User: The target is the damage-inducible protein DinB, from the Bacteroidota/Chlorobiota group.

Target sequence: MKEHFLKLFEYNNWANNKILEIILKENDFPQIALKYFSHLLIAEKTWMVRIKSKEVPSNDFWPEISKNEFRELINKNINEYLELINNSNDKLFDEKIKYKTSKGIEFDSTLKDILTHISMHSMYHRGQVNTALRNSGLEPVNIDFITYTRI

Starting binder: SSPRTLIRKLFEYAVVPIDAAYFGRGFVFDPEGEKKMVQEILDEMDAIVEKYPGLPPEVVASARALRRAVEEGRPEEASAIALAASRALRQ

Backbone model:
């Protein structure tokens, strides 16, 4: 399980940096796409807080983040996830983590299901970023996972 | 930016969150967050329409039709209005 999650989160970092490159380059990057990108990065951060069994400090999952703050958030998120995954094993991936939703409802989920959810959630919202780019007349970013595997 | 450019971008921006919040086309992670973004866009459109009374009547009518379609639970019509209005305002 470790090598699989390392690859997924290294891909996640690569894809987030591809989008960041366009954000930094484009003077008129669509504001709605910035909101989706902000949301996926905040969700990654929030899930790390939940994995560490800490209280989530804010309920704003759709904040406006400055362009300078995106790089810091991407780097902090990936460093924490790679550290977590590298320090895990199959037994720890099967352990349940107790957490609360934004509505205060308590659940538990295995670490492997949480990591899988984060990977899927970020990919879904990066898809929305690409749709918003196309709707604005900009070229969507090629962040296909299979393309990444050929690098 | 001109009021024409501002409202064109709001029509364009509405398409993705309307599709996510209301169509149910595959899975949606945070439908309430998507609905909130739609509402914020509609409120900004109303503010621009009020602030700039010189906007073309068809643009004002499209903004009102979009809100009505969202509020009356017609998401396919809402998405079509938003996309068509955005395209019309580009040229």
């Amino acid at each position: 399980m470790k090598e699989h999650f390392l690859k997924l989160f290294e891909y996640n970092n690569w894809a987030n940096n591809k989008i960041l490159e366009i954000i930094l380059k484009e003077n008129d990057f669509p504001q709605i796409a910035l909101k989706y990108f902000s949301h996926l990065l905040i969700a990654e951060k929030t899930w790390m807080v939940r994995i560490k069994s800490k209280e989530v400090p804010s309920n704003d999952f759709w904040p406006e983040i400055s362009k300078n703050e995106f790089r810091e958030l991407i780097n902090k998120n990936i460093n924490e996830y790679l550290e977590l995954i590298n320090n895990s094993n199959d037994k720890l991936f099967d352990e349940k983590i107790k957490y609360k939703t934004s509505k205060g409802i308590e659940f538990d989920s295995t670490l492997k299901d949480i990591l899988t959810h984060i990977s899927m959630h970020s990919m879904y919202h990066r898809g929305q970023v690409n749709t918003a780019l196309r709707n604005s007349g900009l070229e969507p970013v090629n962040i296909d996972f299979i393309t990444y595997t050929r690098i | 930016s001109s009021p024409r450019t501002l409202i064109r971008k709001l029509f364009e921006y509405a398409v993705v969150p309307i599709d996510a919040a209301y169509f149910g086309r595959g899975f949606v992670f945070d439908p309430e967050g998507e609905k909130k973004m739609v509402q914020e866009i509609l409120d900004e459109m109303d503010a621009i329409v009020e602030k700039y009374p010189g906007l073309p009547p068809e643009v004002v009518a499209s903004a009102r039709a979009l809100r009505r379609a969202v509020e009356e639970g017609r998401p396919e019509e809402a998405s079509a209005i938003a996309l068509a209005a955005s395209r019309a305002l580009r040229q």

All structures and binding effects here are predicted, not measured.

In the model, do K9M and Y13F together tighten or loosen the complex?

Model: They loosen the modelled complex greatly. In the starting binder's first helix, Lys9 forms a salt bridge with the target's Asp28, while Tyr13 rests against target Pro30, Gln31 and Ile32 and hydrogen-bonds to the Gln31 backbone. The variant has no reliable placement. Losing the charge, the hydroxyl or both could be responsible.

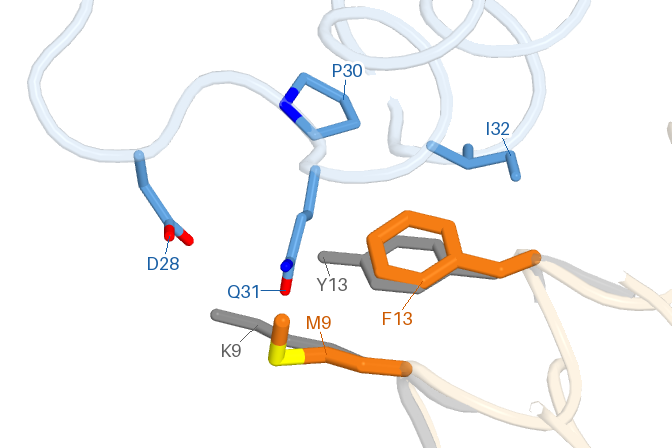
Y13F and K9M overlaid on the earlier pose, with old side chains gray, new ones orange, and target Asp28, Pro30, Gln31 and Ile32 blue. Only one of the repeated predictions is pictured each time, with dashes for its possible hydrogen bonds; the text counts only contacts that most of the models share.

User: What is the expected effect of G33S with E34M?

Model: They are expected to diminish binding sharply. In the binder's second helix, Gly33 only grazes target Trp62, but Glu34 hydrogen-bonds to target Tyr36 and Gln128. Methionine is a poor substitute for those polar links, which may be why the model finds no convincing pose, though the serine could also contribute.

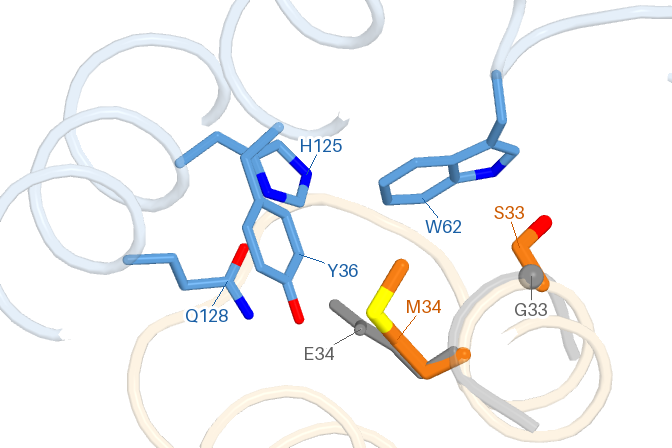
E34M and G33S overlaid on the earlier pose, near target Tyr36, Trp62 and Gln128.

User: Were the binder to carry V28D and M37L, how would it fare?

Model: Likely better, so this variant becomes the incumbent. Both positions lie in the second helix. Val28 hardly reaches target Tyr124, and Asp28 finds no lasting partner. Leu37 keeps methionine's packing against target Tyr36 and Trp62 but not Lys35, and binder Phe29 loses touch with target Met120. These contacts do not explain the gain.

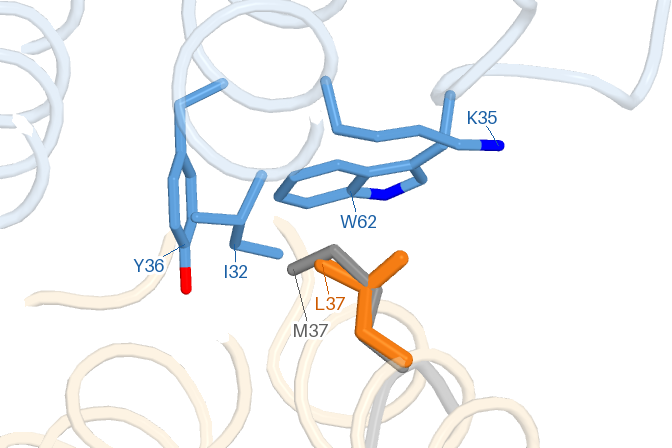
M37L beside target Ile32, Lys35, Tyr36 and Trp62.

User: Any binding benefit from E12R plus F29L?

Model: None; the pair is a large predicted liability. In the incumbent, Glu12 on the first helix lies against target Asn135 and Ser136, and Phe29 against target His121. One substitution reverses a charge and the other removes an aromatic ring. With no dependable pose for the variant, their effects cannot be separated.

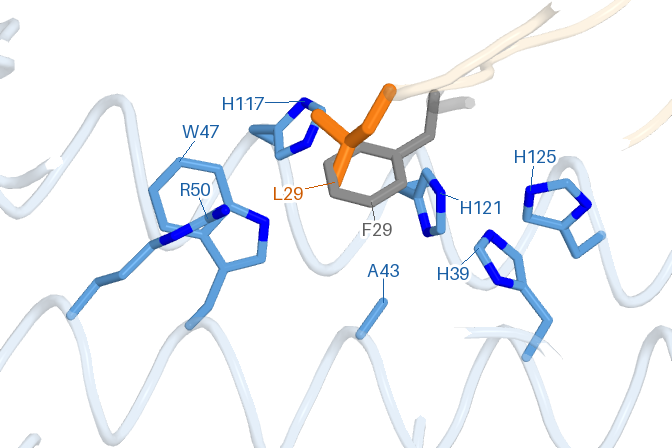
F29L overlaid on the earlier pose, near target His39, Trp47, Arg50 and His121.

User: Does the E34Y variant bind more tightly than the incumbent?

Model: No, it is predicted to bind far less tightly. Binder Glu34 hydrogen-bonds to target Tyr36 and nestles against that ring and Trp62. With tyrosine there, the binder's placement becomes uncertain. This lone substitution suggests that a bulky ring, even one bearing a hydroxyl, cannot stand in for the carboxylate.

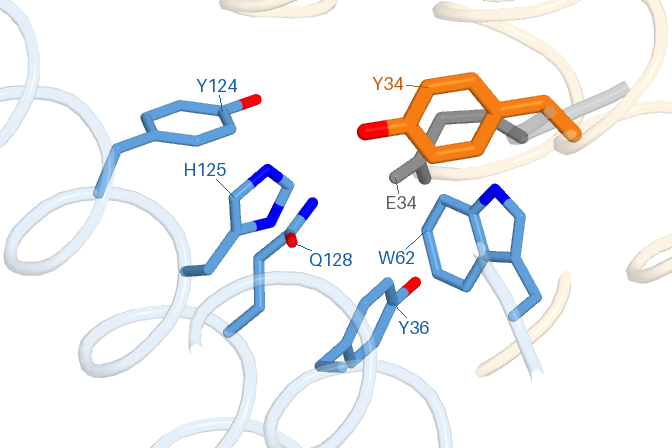
E34Y among target Tyr36, Trp62, Tyr124, His125 and Gln128.

User: Is E34L bad news for binding?

Model: Yes, very bad news in the prediction, again with no trustworthy pose. Leucine is much closer to glutamate in size but cannot accept the hydrogen bond from target Tyr36. Taken with the methionine and tyrosine variants, this implies that binder position 34 needs its polar end, despite the aromatic neighbours.

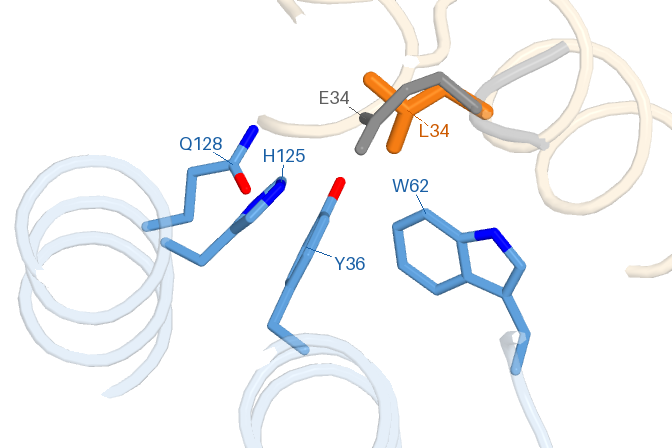
E34L overlaid on the earlier pose, near target Tyr36, Trp62 and Gln128.

User: Do D30E and L37M tighten or loosen the complex?

Model: Neither; modelled binding is about the same, and the incumbent stays. On the binder's second helix, Asp30 hydrogen-bonds to target Trp62, whereas the longer Glu30 forms a salt bridge with target Lys103. Met37 adds target Ile32 and Lys35 to leucine's contacts with Tyr36 and Trp62. The substitutions may each be neutral, or they may offset one another.

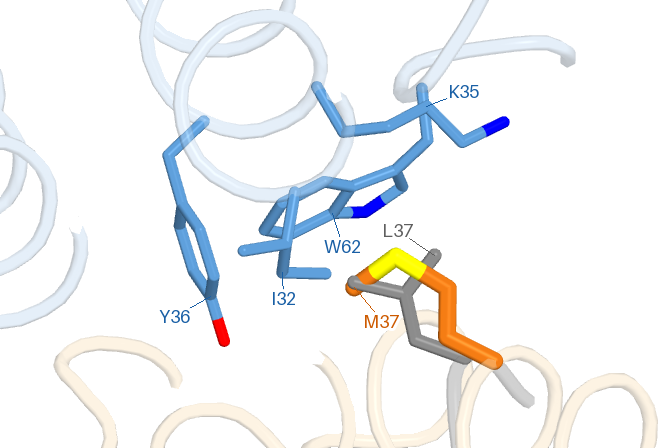
L37M next to target Ile32, Lys35, Tyr36 and Trp62.

User: What should I expect from F29E with P31I?

Model: They are expected to enhance binding greatly, and both pass into the new incumbent. Where binder Phe29 leans on target His121, Glu29 forms a salt bridge with target Arg50, rests against Thr101, and hydrogen-bonds to both the backbone and side chain of Ser102. Binder Asp30 also gains hydrogen bonds to target His39 and His121.

Binder position 31 has no persistent target contact before or after, although replacing proline may let the second helix settle differently. The new polar network is a plausible source of the gain, but neither substitution is tested alone.

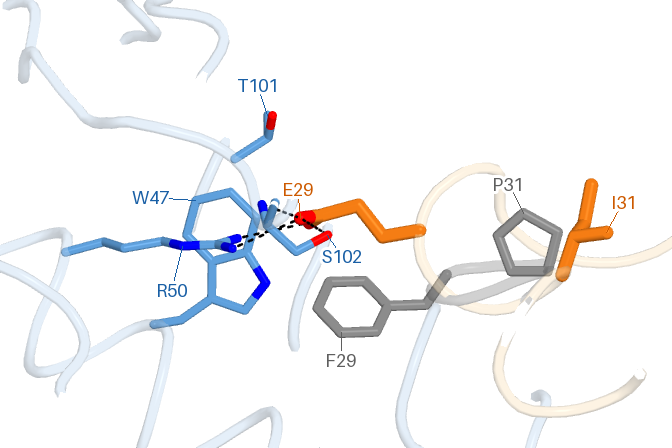
F29E and P31I near target Trp47, Arg50, Thr101 and Ser102, with the old binder overlaid on the new pose.

User: With V15D and L37A, how would the binder compare with the incumbent?

Model: Likely far worse. Val15, on the first helix, just brushes target Asn135, and Asp15 holds no steady contact. Leu37 now sits against target Lys35, Tyr36 and Trp62, while Ala37 merely skims Ile32. Binder Arg25 gains a backbone hydrogen bond to target Tyr124, and binder Glu40 a salt bridge to target Lys35, without rescuing the variant. Lost hydrophobic packing is a reasonable suspect, though the new charge may also matter.

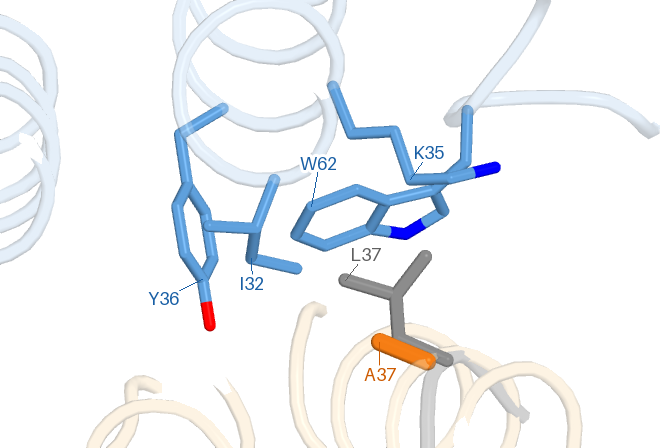
L37A beside target Ile32, Lys35, Tyr36 and Trp62.

User: Any benefit from Y13V and L37Y?

Model: None; they are a severe predicted liability, leaving no credible pose. Valine probably cannot cover target Pro30, Gln31 and Ile32 as binder Tyr13 does. Tyrosine may also be too bulky for the space Leu37 fills among target Lys35, Tyr36 and Trp62. Either could account for the result.

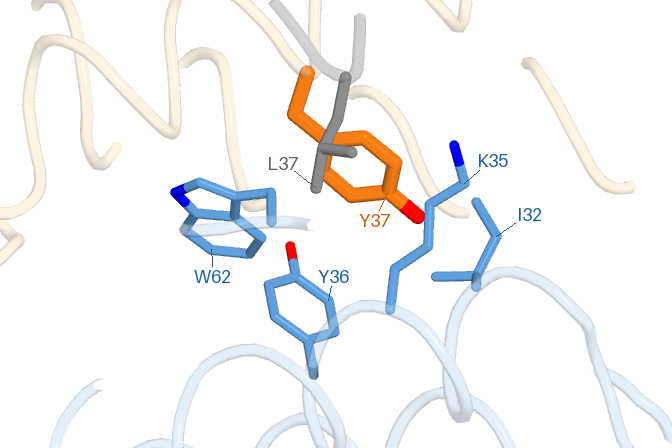
L37Y among target Ile32, Lys35, Tyr36 and Trp62.

User: Does the A20G variant bind more tightly than the incumbent?

Model: Yes, it is predicted to bind more tightly, and it becomes the incumbent. Ala20, on the first helix, lightly touches target Tyr124 and Gln128; glycine grazes only Gln128. Nearby, binder Val16 gains packing against target Ala132, and binder Pro17 against target Tyr36. Glycine usually costs a helix some stability, but removing the methyl group seems to let this one sit more snugly.

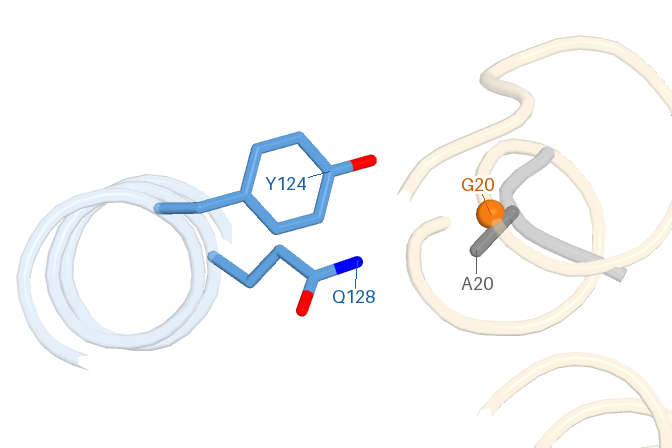
A20G facing target Tyr124 and Gln128.

User: Is Y13L with V16I bad news for binding?

Model: Yes, predicted binding is weaker. Leu13 keeps target Ile32 and reaches Ala132, but gives up tyrosine's contacts with Pro30 and Gln31. Ile16 touches the same target residues as valine: Tyr36, Gln128, Thr131 and Ala132. Polar contacts appear elsewhere, but binder Lys9 loses its salt bridge to target Asp28, and binder Pro17 leaves target Tyr36. The pair may shift how the first helix sits.

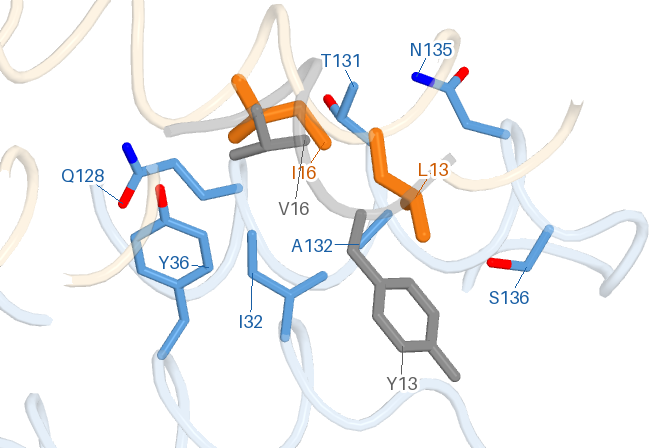
V16I and Y13L near target Ile32, Tyr36, Gln128, Thr131 and Ala132.

User: Do F27I and I41T tighten or loosen the complex?

Model: They loosen the modelled complex markedly. Phe27, in the binder's loop between the first two helices, lies against target His117, His121 and Tyr124, whereas isoleucine scarcely reaches His121. Thr41, on the second helix, loses isoleucine's faint contact with target Ile32. Binder Tyr13, Pro17 and Asp30 also shed some packing. The missing ring looks the likelier cause, although it is not tested alone.

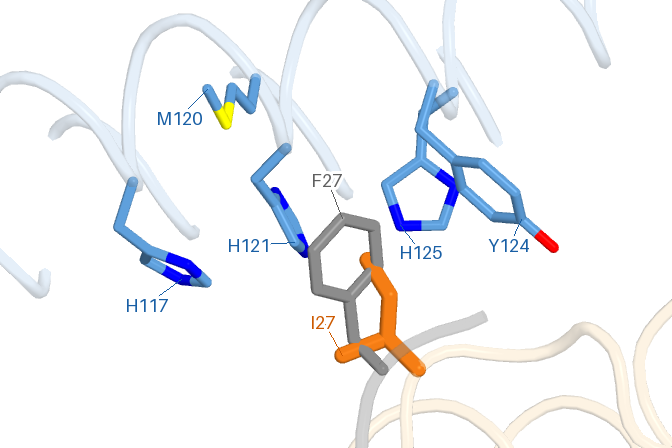
F27I beside target His117, His121 and Tyr124.

User: What is the expected effect of E29D with G33Q?

Model: They are expected to diminish binding greatly. Binder Asp29 keeps the charge but none of glutamate's contacts with target Arg50, Thr101 and Ser102, perhaps because it is a carbon shorter. Gln33 presses against target Trp62, which glycine only grazes, while binder Leu37 loses target Tyr36. Short reach, crowding or both could be at work.

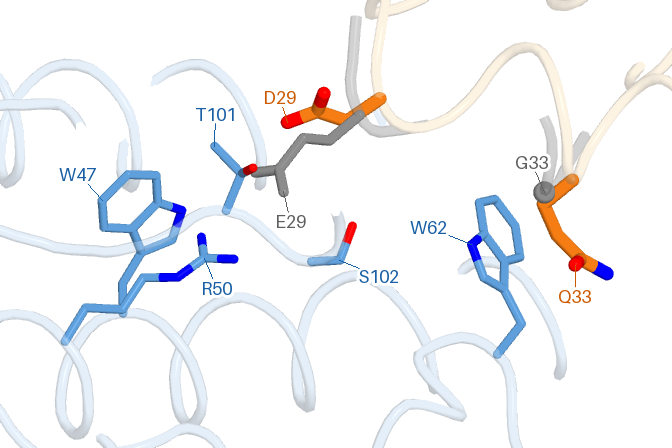
E29D and G33Q near target Arg50, Trp62, Thr101 and Ser102.

User: Were the binder to carry F27L and E34D, how would it fare?

Model: Likely far worse than the incumbent. Leu27 retains target His121 but loses His117 and Tyr124. Asp34 still hydrogen-bonds to target Tyr36, but lacks glutamate's bond to Gln128 and its packing against Tyr36 and Trp62. Binder Glu29 also lets go of target Thr101 and Ser102, and new contacts from binder Glu12 do not compensate. Both substitutions keep the general chemistry, so size and shape appear to matter at one or both sites.

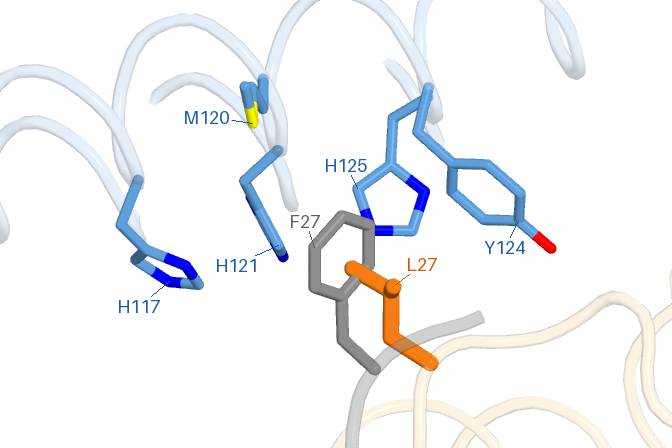
F27L beside target His117, His121 and Tyr124.

User: Any binding benefit from G20N with E29Y?

Model: None; they are a major predicted liability, and the model cannot place the variant with confidence. Asparagine adds bulk near target Gln128, where even alanine fares worse than binder Gly20. Tyrosine cannot reproduce binder Glu29's salt bridge with target Arg50. The blame could lie with either or both.

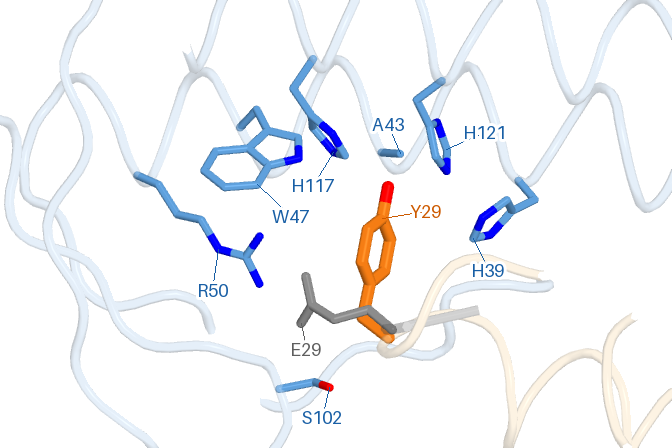
E29Y overlaid on the earlier pose, near target Trp47, Arg50, Ser102 and His121.

User: Which design is best overall?

Model: The incumbent carrying A20G, V28D, F29E, P31I and M37L. It is predicted to bind far better than the starting design, and its interface is modelled with confidence.

Final sequence: SSPRTLIRKLFEYAVVPIDGAYFGRGFDEDIEGEKKLVQEILDEMDAIVEKYPGLPPEVVASARALRRAVEEGRPEEASAIALAASRALRQ

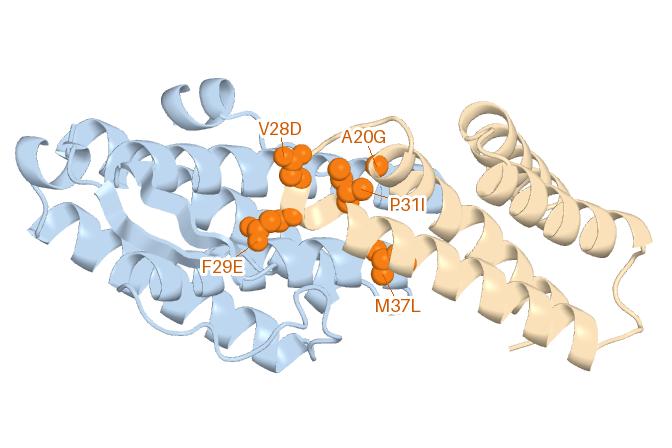
The whole final complex, with the target pale blue, the binder pale orange, and side chains that differ from the start as orange spheres.

User: What does this target want from a binder?

Model: The predictions favor well-placed acidic side chains on the binder's second helix. Glu29 reaches target Arg50 and Ser102, Asp30 hydrogen-bonds to target His39, His121 and His125, and Glu34 to target Tyr36 and Gln128. Beside them, position 37 suits a medium hydrophobic residue, leucine or possibly methionine, against target Tyr36 and Trp62. The loop favors an aromatic Phe27 against target His117, His121 and Tyr124.

On the first helix, they favor Lys9 opposite target Asp28, Tyr13 over target Pro30, Gln31 and Ile32, and compact Val16 and Pro17 by target Tyr36, with glycine at position 20 leaving room for a close approach.

The best-supported things to avoid are leucine or tyrosine at binder position 34 and even a methyl side chain at 20. Shortening Glu29 or Glu34, removing the rings at 13 or 27, and putting alanine or tyrosine at 37 also look unfavorable in the predictions, though that evidence comes only from paired substitutions.